# Mutating a minibinder against a DUF1722 domain-containing protein

The target is a DUF1722 domain-containing protein.

Target sequence: METNNKRALCQQLWARNKYLVLSHSSNIYNEIRQYLKNEEVEVSQVQEKIDRACQIPEHRGQICNAFQHIWGYFKKKATDAERKDYMFLLERYHSGHATKEDLIAKTRELLDRYPNTYLQHSKLLKGDSHETLA

Starting binder sequence: SEYDENEDESGKTLEELEVVAAKALRKTINLMGESLKAAKRAKKILKKLIKKLKKVKLPAKDKRKLLNRVRFALSFVKKQIKDYENQ

Backbone model:
């Protein structure tokens, strides 16, 4: 019973942070995925790994990788026009001709049309303008 | 104009090759949404372009940037083919 509570808390923490972690480090992203396969999991261990990832600077390639994973939630529901828009925008971002904020805004438009609980709470998609402490 | 996969790309400047890459990306992103057959054609176009770009005479940094751009688009085409085959 307590093991189920710990796993549920770890999964919730991971769901909110996994794309933020991926934008910082694919290695730590995979490390957390492997950790969560253990029979016993601790929230503090997941948080420590998230914190380590966030100490690594984001860069353009890892942000692209994160948003490619995010597209997976929409690919079966989205129209061909929406697919083209997303893929062209992601390529423009990759080549330096669009911003991370453009990607976030496009993804939020898709979430309005195709709600997804995990993405709606994702820290990567919340952006700086939503922080109350800043 | 449309991307011509039979055009010789040797001797082109970085600026000209960026236009070539942009045209190839536009064509292949459009093709991959049409059918499995068209997506496979798009894959061949991008693989052929990668082979050409490996042979161009550019500074290593510029060549790597062009190759990474085209390889990024190839990843989309490969995923689309897999989606068609899983239908």
């Amino acid at each position: 019973m307590e093991t189920n509570n710990k796993r549920a808390l770890c999964q919730q923490l991971w769901a909110r942070n996994k794309y933020l972690v991926l934008s910082h480090s694919s290695n730590i992203y995979n490390e957390i995925r492997q950790y969560l396969k253990n029979e016993e999991v601790e929230v503090s261990q997941v948080q420590e790994k998230i914190d380590r990832a966030c100490q690594i600077p984001e860069h353009r390639g890892q942000i692209c990788n994160a948003f490619q994973h995010i597209w997976g939630y929409f690919k079966k529901k989205a129209t061909d026009a929406e697919r083209k828009d997303y893929m062209f925008l992601l390529e423009r971002y990759h080549s330096g001709h669009a911003t991370k904020e453009d990607l976030i805004a496009k993804t939020r438009e898709l979430l309005d049309r195709y709600p997804n609980t995990y993405l709606q709470h994702s820290k990567l998609l919340k952006g700086d303008s939503h922080e109350t402490l800043a | 104009s449309e991307y011509d996969e039979n055009e010789d790309e040797s001797g082109k400047t970085l600026e000209e090759l960026e236009v070539v890459a942009a045209k190839a990306l536009r064509k292949t992103i459009n093709l991959m949404g049409e059918s499995l057959k068209a997506a496979k054609r798009a894959k061949k176009i991008l693989k052929k372009l990668i082979k050409k770009l490996k042979k161009v005479k550019l500074p290593a940094k510029d060549k790597r940037k062009l190759l990474n751009r085209v390889r990024f688009a190839l990843s989309f085409v490969k995923k689309q083919i897999k989606d068609y085959e899983n239908q």

All structures and binding outcomes here come from computation, and none has been measured.

## 1. F72W

The starting binder is the first baseline. Its Phe72, on helix 3, lies against the target's Cys64, Leu90, Glu91 and His94. With tryptophan there, predicted binding is reduced, and Phe72 stays. The mutant cannot be placed reliably on the target, possibly because the double ring is too large for this site.

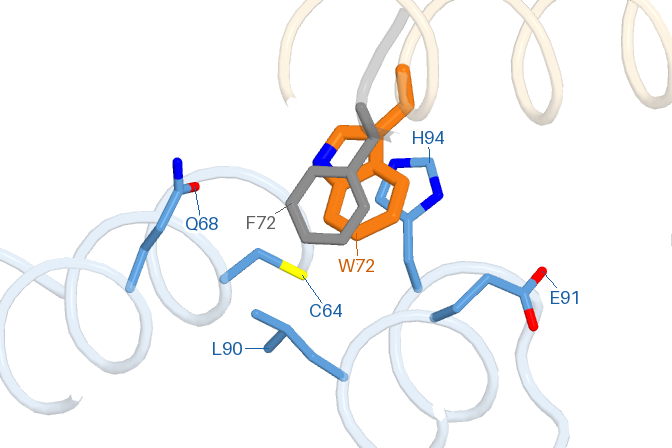
F72W, with the old side chain in gray, the new one in orange, and target residues Cys64, Gln68, Leu90, Glu91 and His94 in blue. Each close-up shows one of several predicted models, with close polar atoms joined by dashes; the text follows the consensus of the predictions, so the two can differ.

## 2. F72Y

This mutation adds a hydroxyl to the same binder ring, beside the target's Cys64, Leu90, Glu91 and His94. Predicted binding is essentially unchanged, and the baseline keeps phenylalanine. Tyrosine meets the same residues, which suggests that a single aromatic ring suits the site and the hydroxyl adds little.

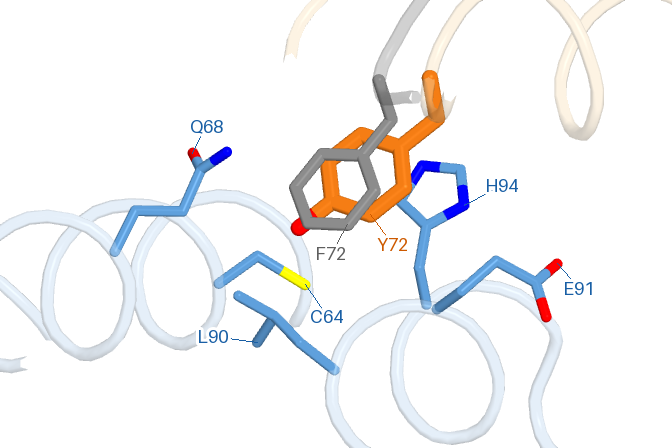
F72Y among target residues Cys64, Gln68, Leu90, Glu91 and His94.

## 3. G33W

Gly33, on binder helix 1, only grazes the target's Asp80 and Arg83. Replacing it with tryptophan is predicted to destabilize the complex, so the mutation is dropped. No dependable bound structure emerges. The largest side chain may need more room than this baseline offers.

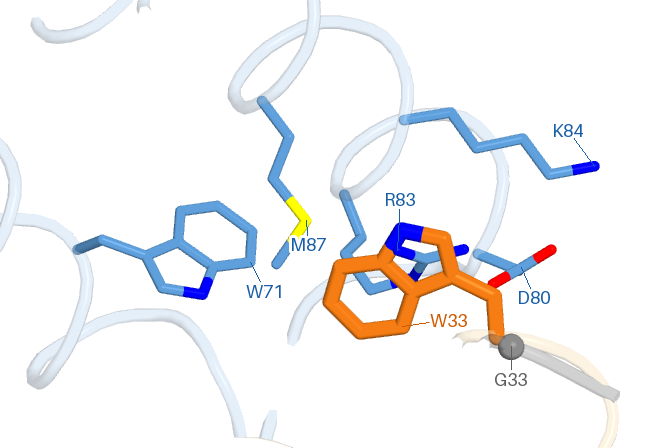
G33W overlaid on the baseline's pose, with target residues Trp71, Asp80, Arg83, Lys84 and Met87.

## 4. K79H

Histidine replaces Lys79, a helix 3 residue in marginal contact with the target's Gln68. The modelled interaction gets weaker, and lysine is retained. The mutant's position on the target is uncertain, and so faint an original contact does not explain the loss.

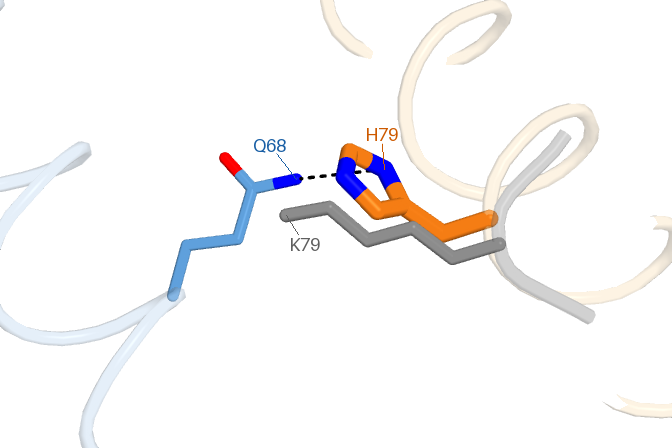
K79H beside target residue Gln68.

## 5. L25K

Leu25, on helix 1, rests against the target's Glu91. A lysine in its place is predicted to be damaging and is not carried forward. Although lysine could in principle pair with the glutamate, no convincing binding arrangement appears. A long, charged side chain may be hard to accommodate here.

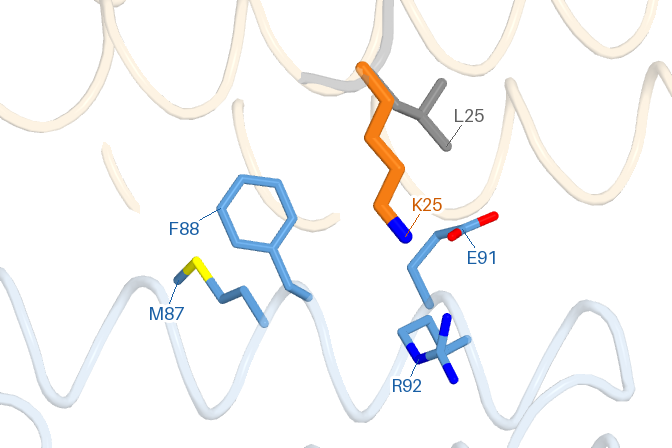
L25K superimposed on the baseline's pose, with target residues Met87, Phe88, Glu91 and Arg92.

## 6. G33F and F76S

This mutant changes both Gly33, at the fringe of the target's Asp80 and Arg83, and Phe76 on helix 3, which contacts the target's Gln68, Met87 and Leu90. Predicted binding is improved, and the double mutant becomes the baseline.

Phe33 lies against the target's Arg83, Lys84 and Met87, while Ser76 hardly reaches Met87. The backbone hydrogen bond between binder Ile29 and target Arg83 is lost. The new ring plausibly covers the methionine and the hydrocarbon stems of the basic residues, with less bulk than tryptophan. Because the mutations arrive together, however, neither can be given the credit alone.

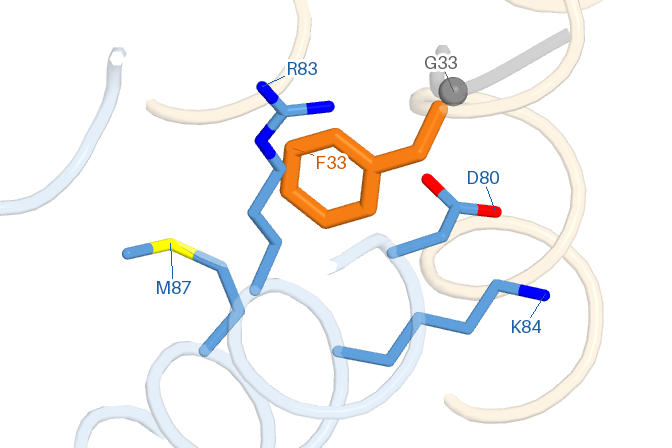
G33F with target residues Asp80, Arg83, Lys84 and Met87.

## 7. I29M

In the new baseline, Ile29 on helix 1 touches the target's Lys84, Met87 and Phe88. Methionine at this position is predicted to destabilize the complex severely, so isoleucine stays. The mutant has no well-defined placement on the target. As both side chains are hydrophobic, the compact, branched shape of isoleucine probably matters.

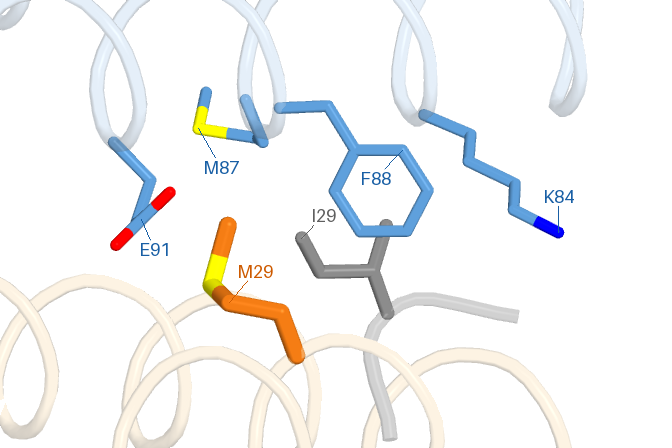
I29M near target residues Lys84, Met87, Phe88 and Glu91.

## 8. N30Q

Asn30 on helix 1 brushes the target's Lys84 and Phe88, and glutamine lengthens it by one carbon. Predicted binding is reduced, leaving the baseline as it is. Gln30 makes fuller contact with target Lys84, so the contacts offer no clear reason for the decline.

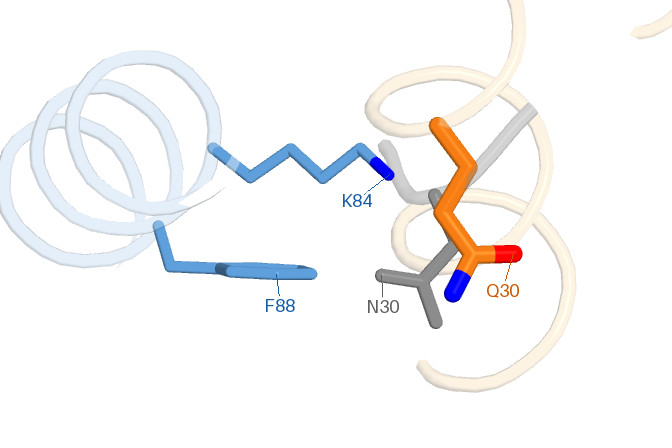
N30Q with target residues Lys84 and Phe88.

## 9. S76L

Leucine replaces Ser76, which sits on helix 3 almost out of reach of the target's Met87. The modelled interaction gets much stronger, and S76L joins G33F in the baseline.

Leu76 packs against that methionine, although binder Ile29 loses contact with target Lys84, and binder Phe72 with target Gln68. Leucine likely fills hydrophobic space that serine leaves open, and it also favors a helix more. It is not compared directly with the original phenylalanine.

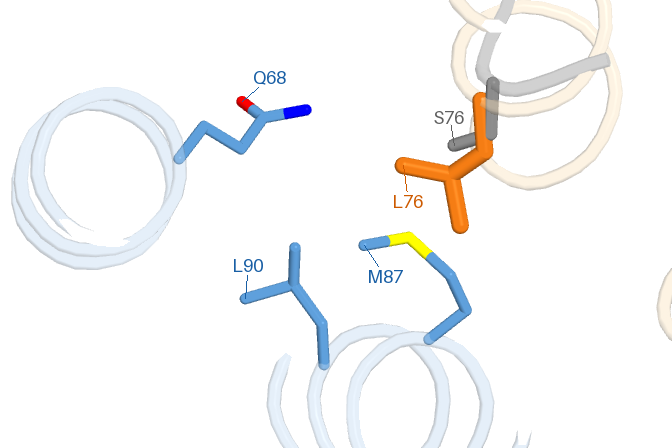
S76L facing target residues Gln68, Met87 and Leu90.

## 10. D83Q

The binder's Asp83, on helix 3, forms a salt bridge with the target's Lys75. Changing it to glutamine is predicted to be damaging, and aspartate is kept. Gln83 still touches the lysine, but a neutral amide cannot form the charge pair, which probably accounts for the loss.

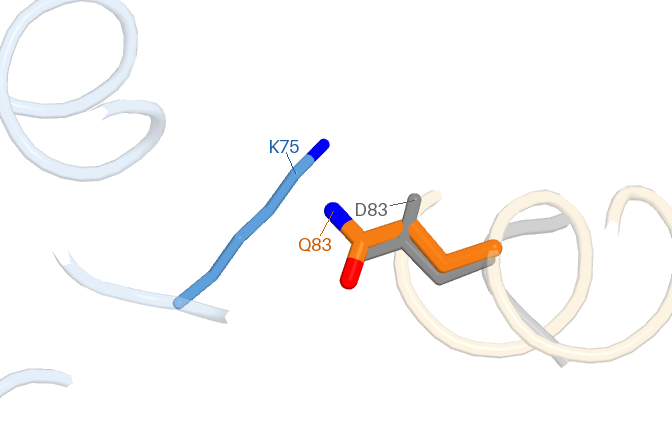
D83Q opposite target residue Lys75.

## 11. F33D

Aspartate takes the place of Phe33, whose ring covers the target's Arg83, Lys84 and Met87. Predicted binding is sharply reduced, so the ring remains. No reliable complex is obtained, despite the positive charges nearby. This patch seems to call for nonpolar packing, and the target's Asp80 may also repel an acid.

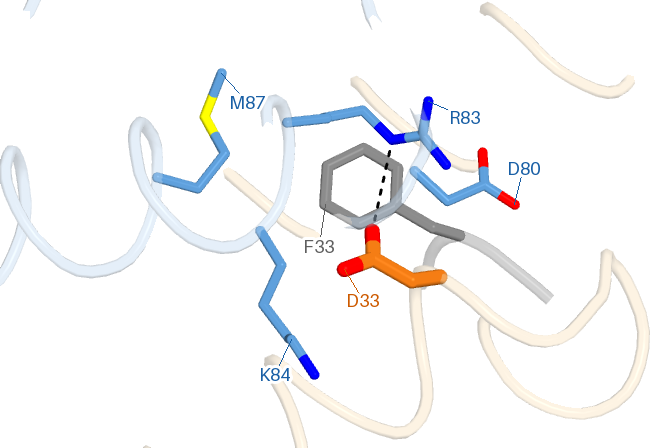
F33D among target residues Asp80, Arg83, Lys84 and Met87.

## 12. R69L

Arg69 on helix 3 contacts the target's Glu91 and Ser95 and makes a salt bridge to the glutamate. With leucine instead, the modelled interaction gets far weaker, and the mutation is set aside. How this mutant would dock is unclear. A shorter, uncharged side chain cannot keep the salt bridge and presumably suits these polar neighbors poorly.

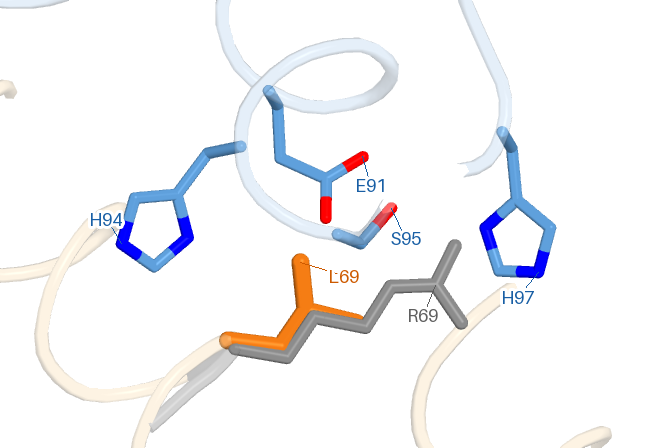
R69L laid over the baseline's pose, with target residues Glu91, His94, Ser95 and His97.

## 13. I29V

The binder's Ile29 now rests on the target's Met87 and Phe88. Valine, which keeps the branching but has one carbon fewer, is predicted to be highly damaging and is not adopted. Val29 touches both residues and target Lys84 as well, so no missing partner explains the result. It may simply fill the space less snugly.

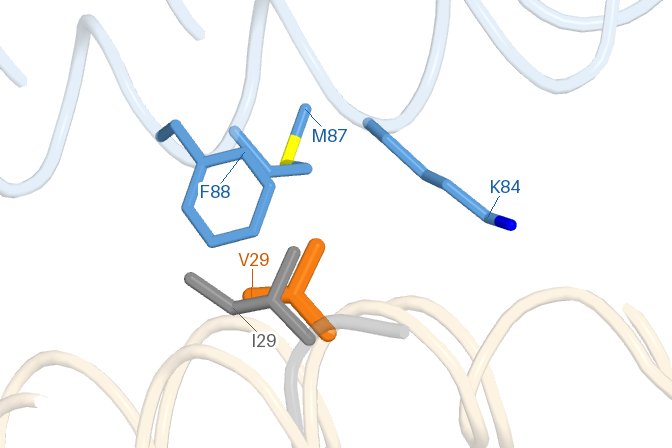
I29V with target residues Lys84, Met87 and Phe88.

## 14. R26E and I29V

Two helix 1 residues change together: Arg26, which leans on the target's Phe88, becomes glutamate, and Ile29, against the target's Met87 and Phe88, becomes valine. Predicted binding is greatly reduced, and neither mutation is kept.

Glu26 still meets Phe88, while Val29 contacts the target's Lys84 and Phe88 but not Met87. I29V alone already causes a large predicted loss, so the effect of reversing the charge at position 26 remains unknown.

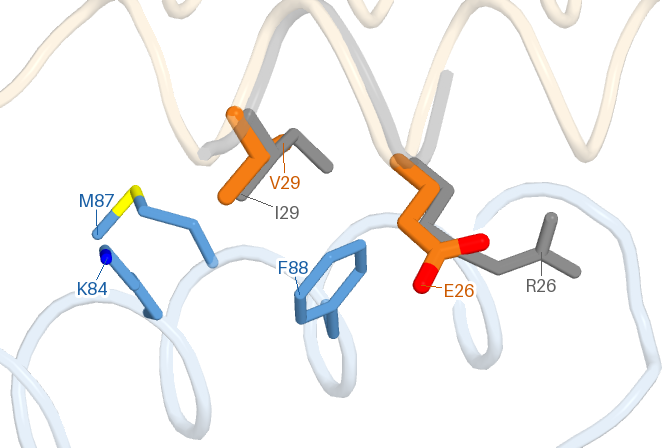
R26E and I29V beside target residues Lys84, Met87 and Phe88.

## 15. R26K and I29L

Here lysine replaces the binder's Arg26, next to target Phe88, and leucine replaces its Ile29, next to target Met87 and Phe88. The pair is predicted to destabilize the complex strongly, and the baseline stands.

Lys26 only skims Phe88, and Leu29 trades Met87 for the target's Glu91 while keeping Phe88. Elsewhere on the binder, Asn30 gains contact with Phe88 and Leu76 loses Met87. Poorer coverage of that methionine is a plausible cause, though the two mutations' effects cannot be separated.

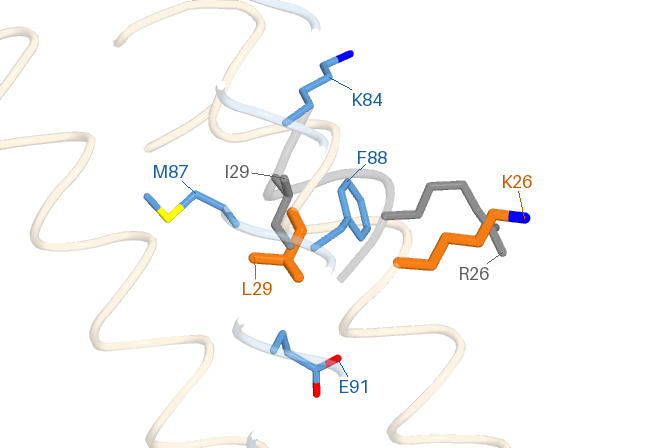
R26K and I29L with target residues Lys84, Met87, Phe88 and Glu91.

## 16. M32E

Met32 on helix 1 makes only light contact with the target's Met87 in this baseline. When it becomes glutamate, the modelled interaction gets much weaker, so methionine stays. The bound arrangement is unresolved. Placing a charge beside a hydrophobic patch may be costly, as may bringing it near the target's Asp80.

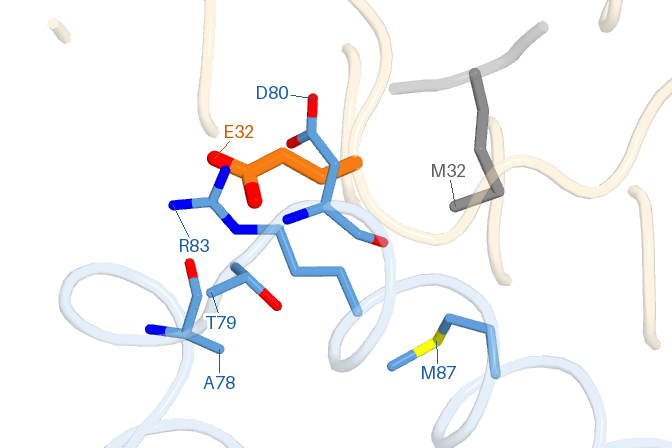
M32E overlaid on the baseline's pose, with target residues Ala78, Thr79, Asp80, Arg83 and Met87.

## 17. L25A

The binder's Leu25, still against the target's Glu91, is shortened to alanine. The mutation is predicted to be advantageous and enters the baseline.

Ala25 keeps the Glu91 contact. Binder Ile29 now reaches that glutamate too, and binder Met32 settles against target Met87. Binder Arg69 no longer packs against Glu91 but retains the salt bridge. A small side chain may let helix 1 sit more closely, which would also fit the predicted loss with lysine here.

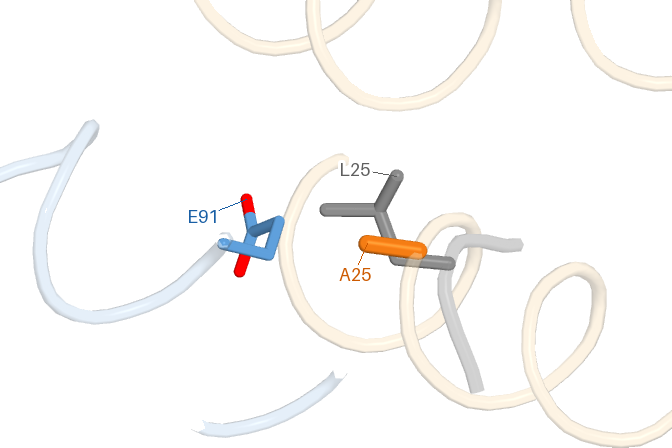
L25A next to target residue Glu91.

## The best design and what the target wants

The best design overall carries L25A, G33F and F76L, and its predicted binding is greatly improved over the start.

Final binder sequence: SEYDENEDESGKTLEELEVVAAKAARKTINLMFESLKAAKRAKKILKKLIKKLKKVKLPAKDKRKLLNRVRFALSLVKKQIKDYENQ

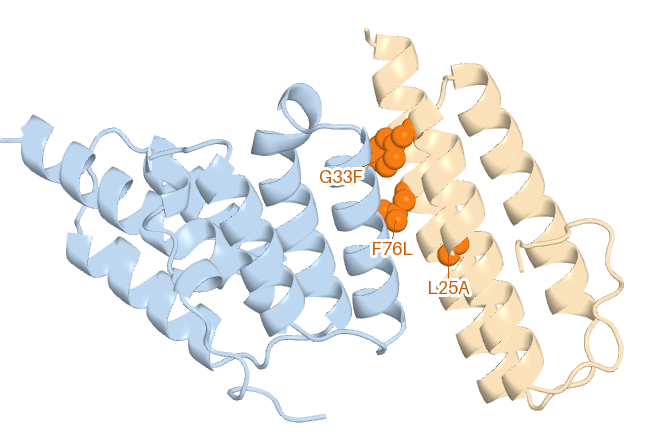
The whole final complex, with the target in pale blue, the binder in pale orange, and side chains that differ from the start as orange spheres.

The predictions favor closely fitted hydrophobic packing around the target's Met87 and Phe88. Binder Ile29, Met32, Phe33 and Leu76 all meet the methionine, while Arg26 and Ile29 lie against the target's Phe88. Position 29 prefers isoleucine to methionine or valine. Position 33 does well with phenylalanine, and position 76 does much better with leucine than with serine.

Beside this patch, the predictions favor a small residue at binder position 25 and a single aromatic ring, phenylalanine or tyrosine, at position 72, facing the target's Cys64, Leu90, Glu91 and His94. They also favor keeping the salt bridges from binder Arg69 to target Glu91 and from binder Asp83 to target Lys75.

On the binder, they argue against acids at positions 32 and 33, lysine at 25, and tryptophan at 33 or 72, at least in the backgrounds tried. Glutamine at 30 and histidine at 79 also reduce predicted binding, for reasons the contacts do not reveal.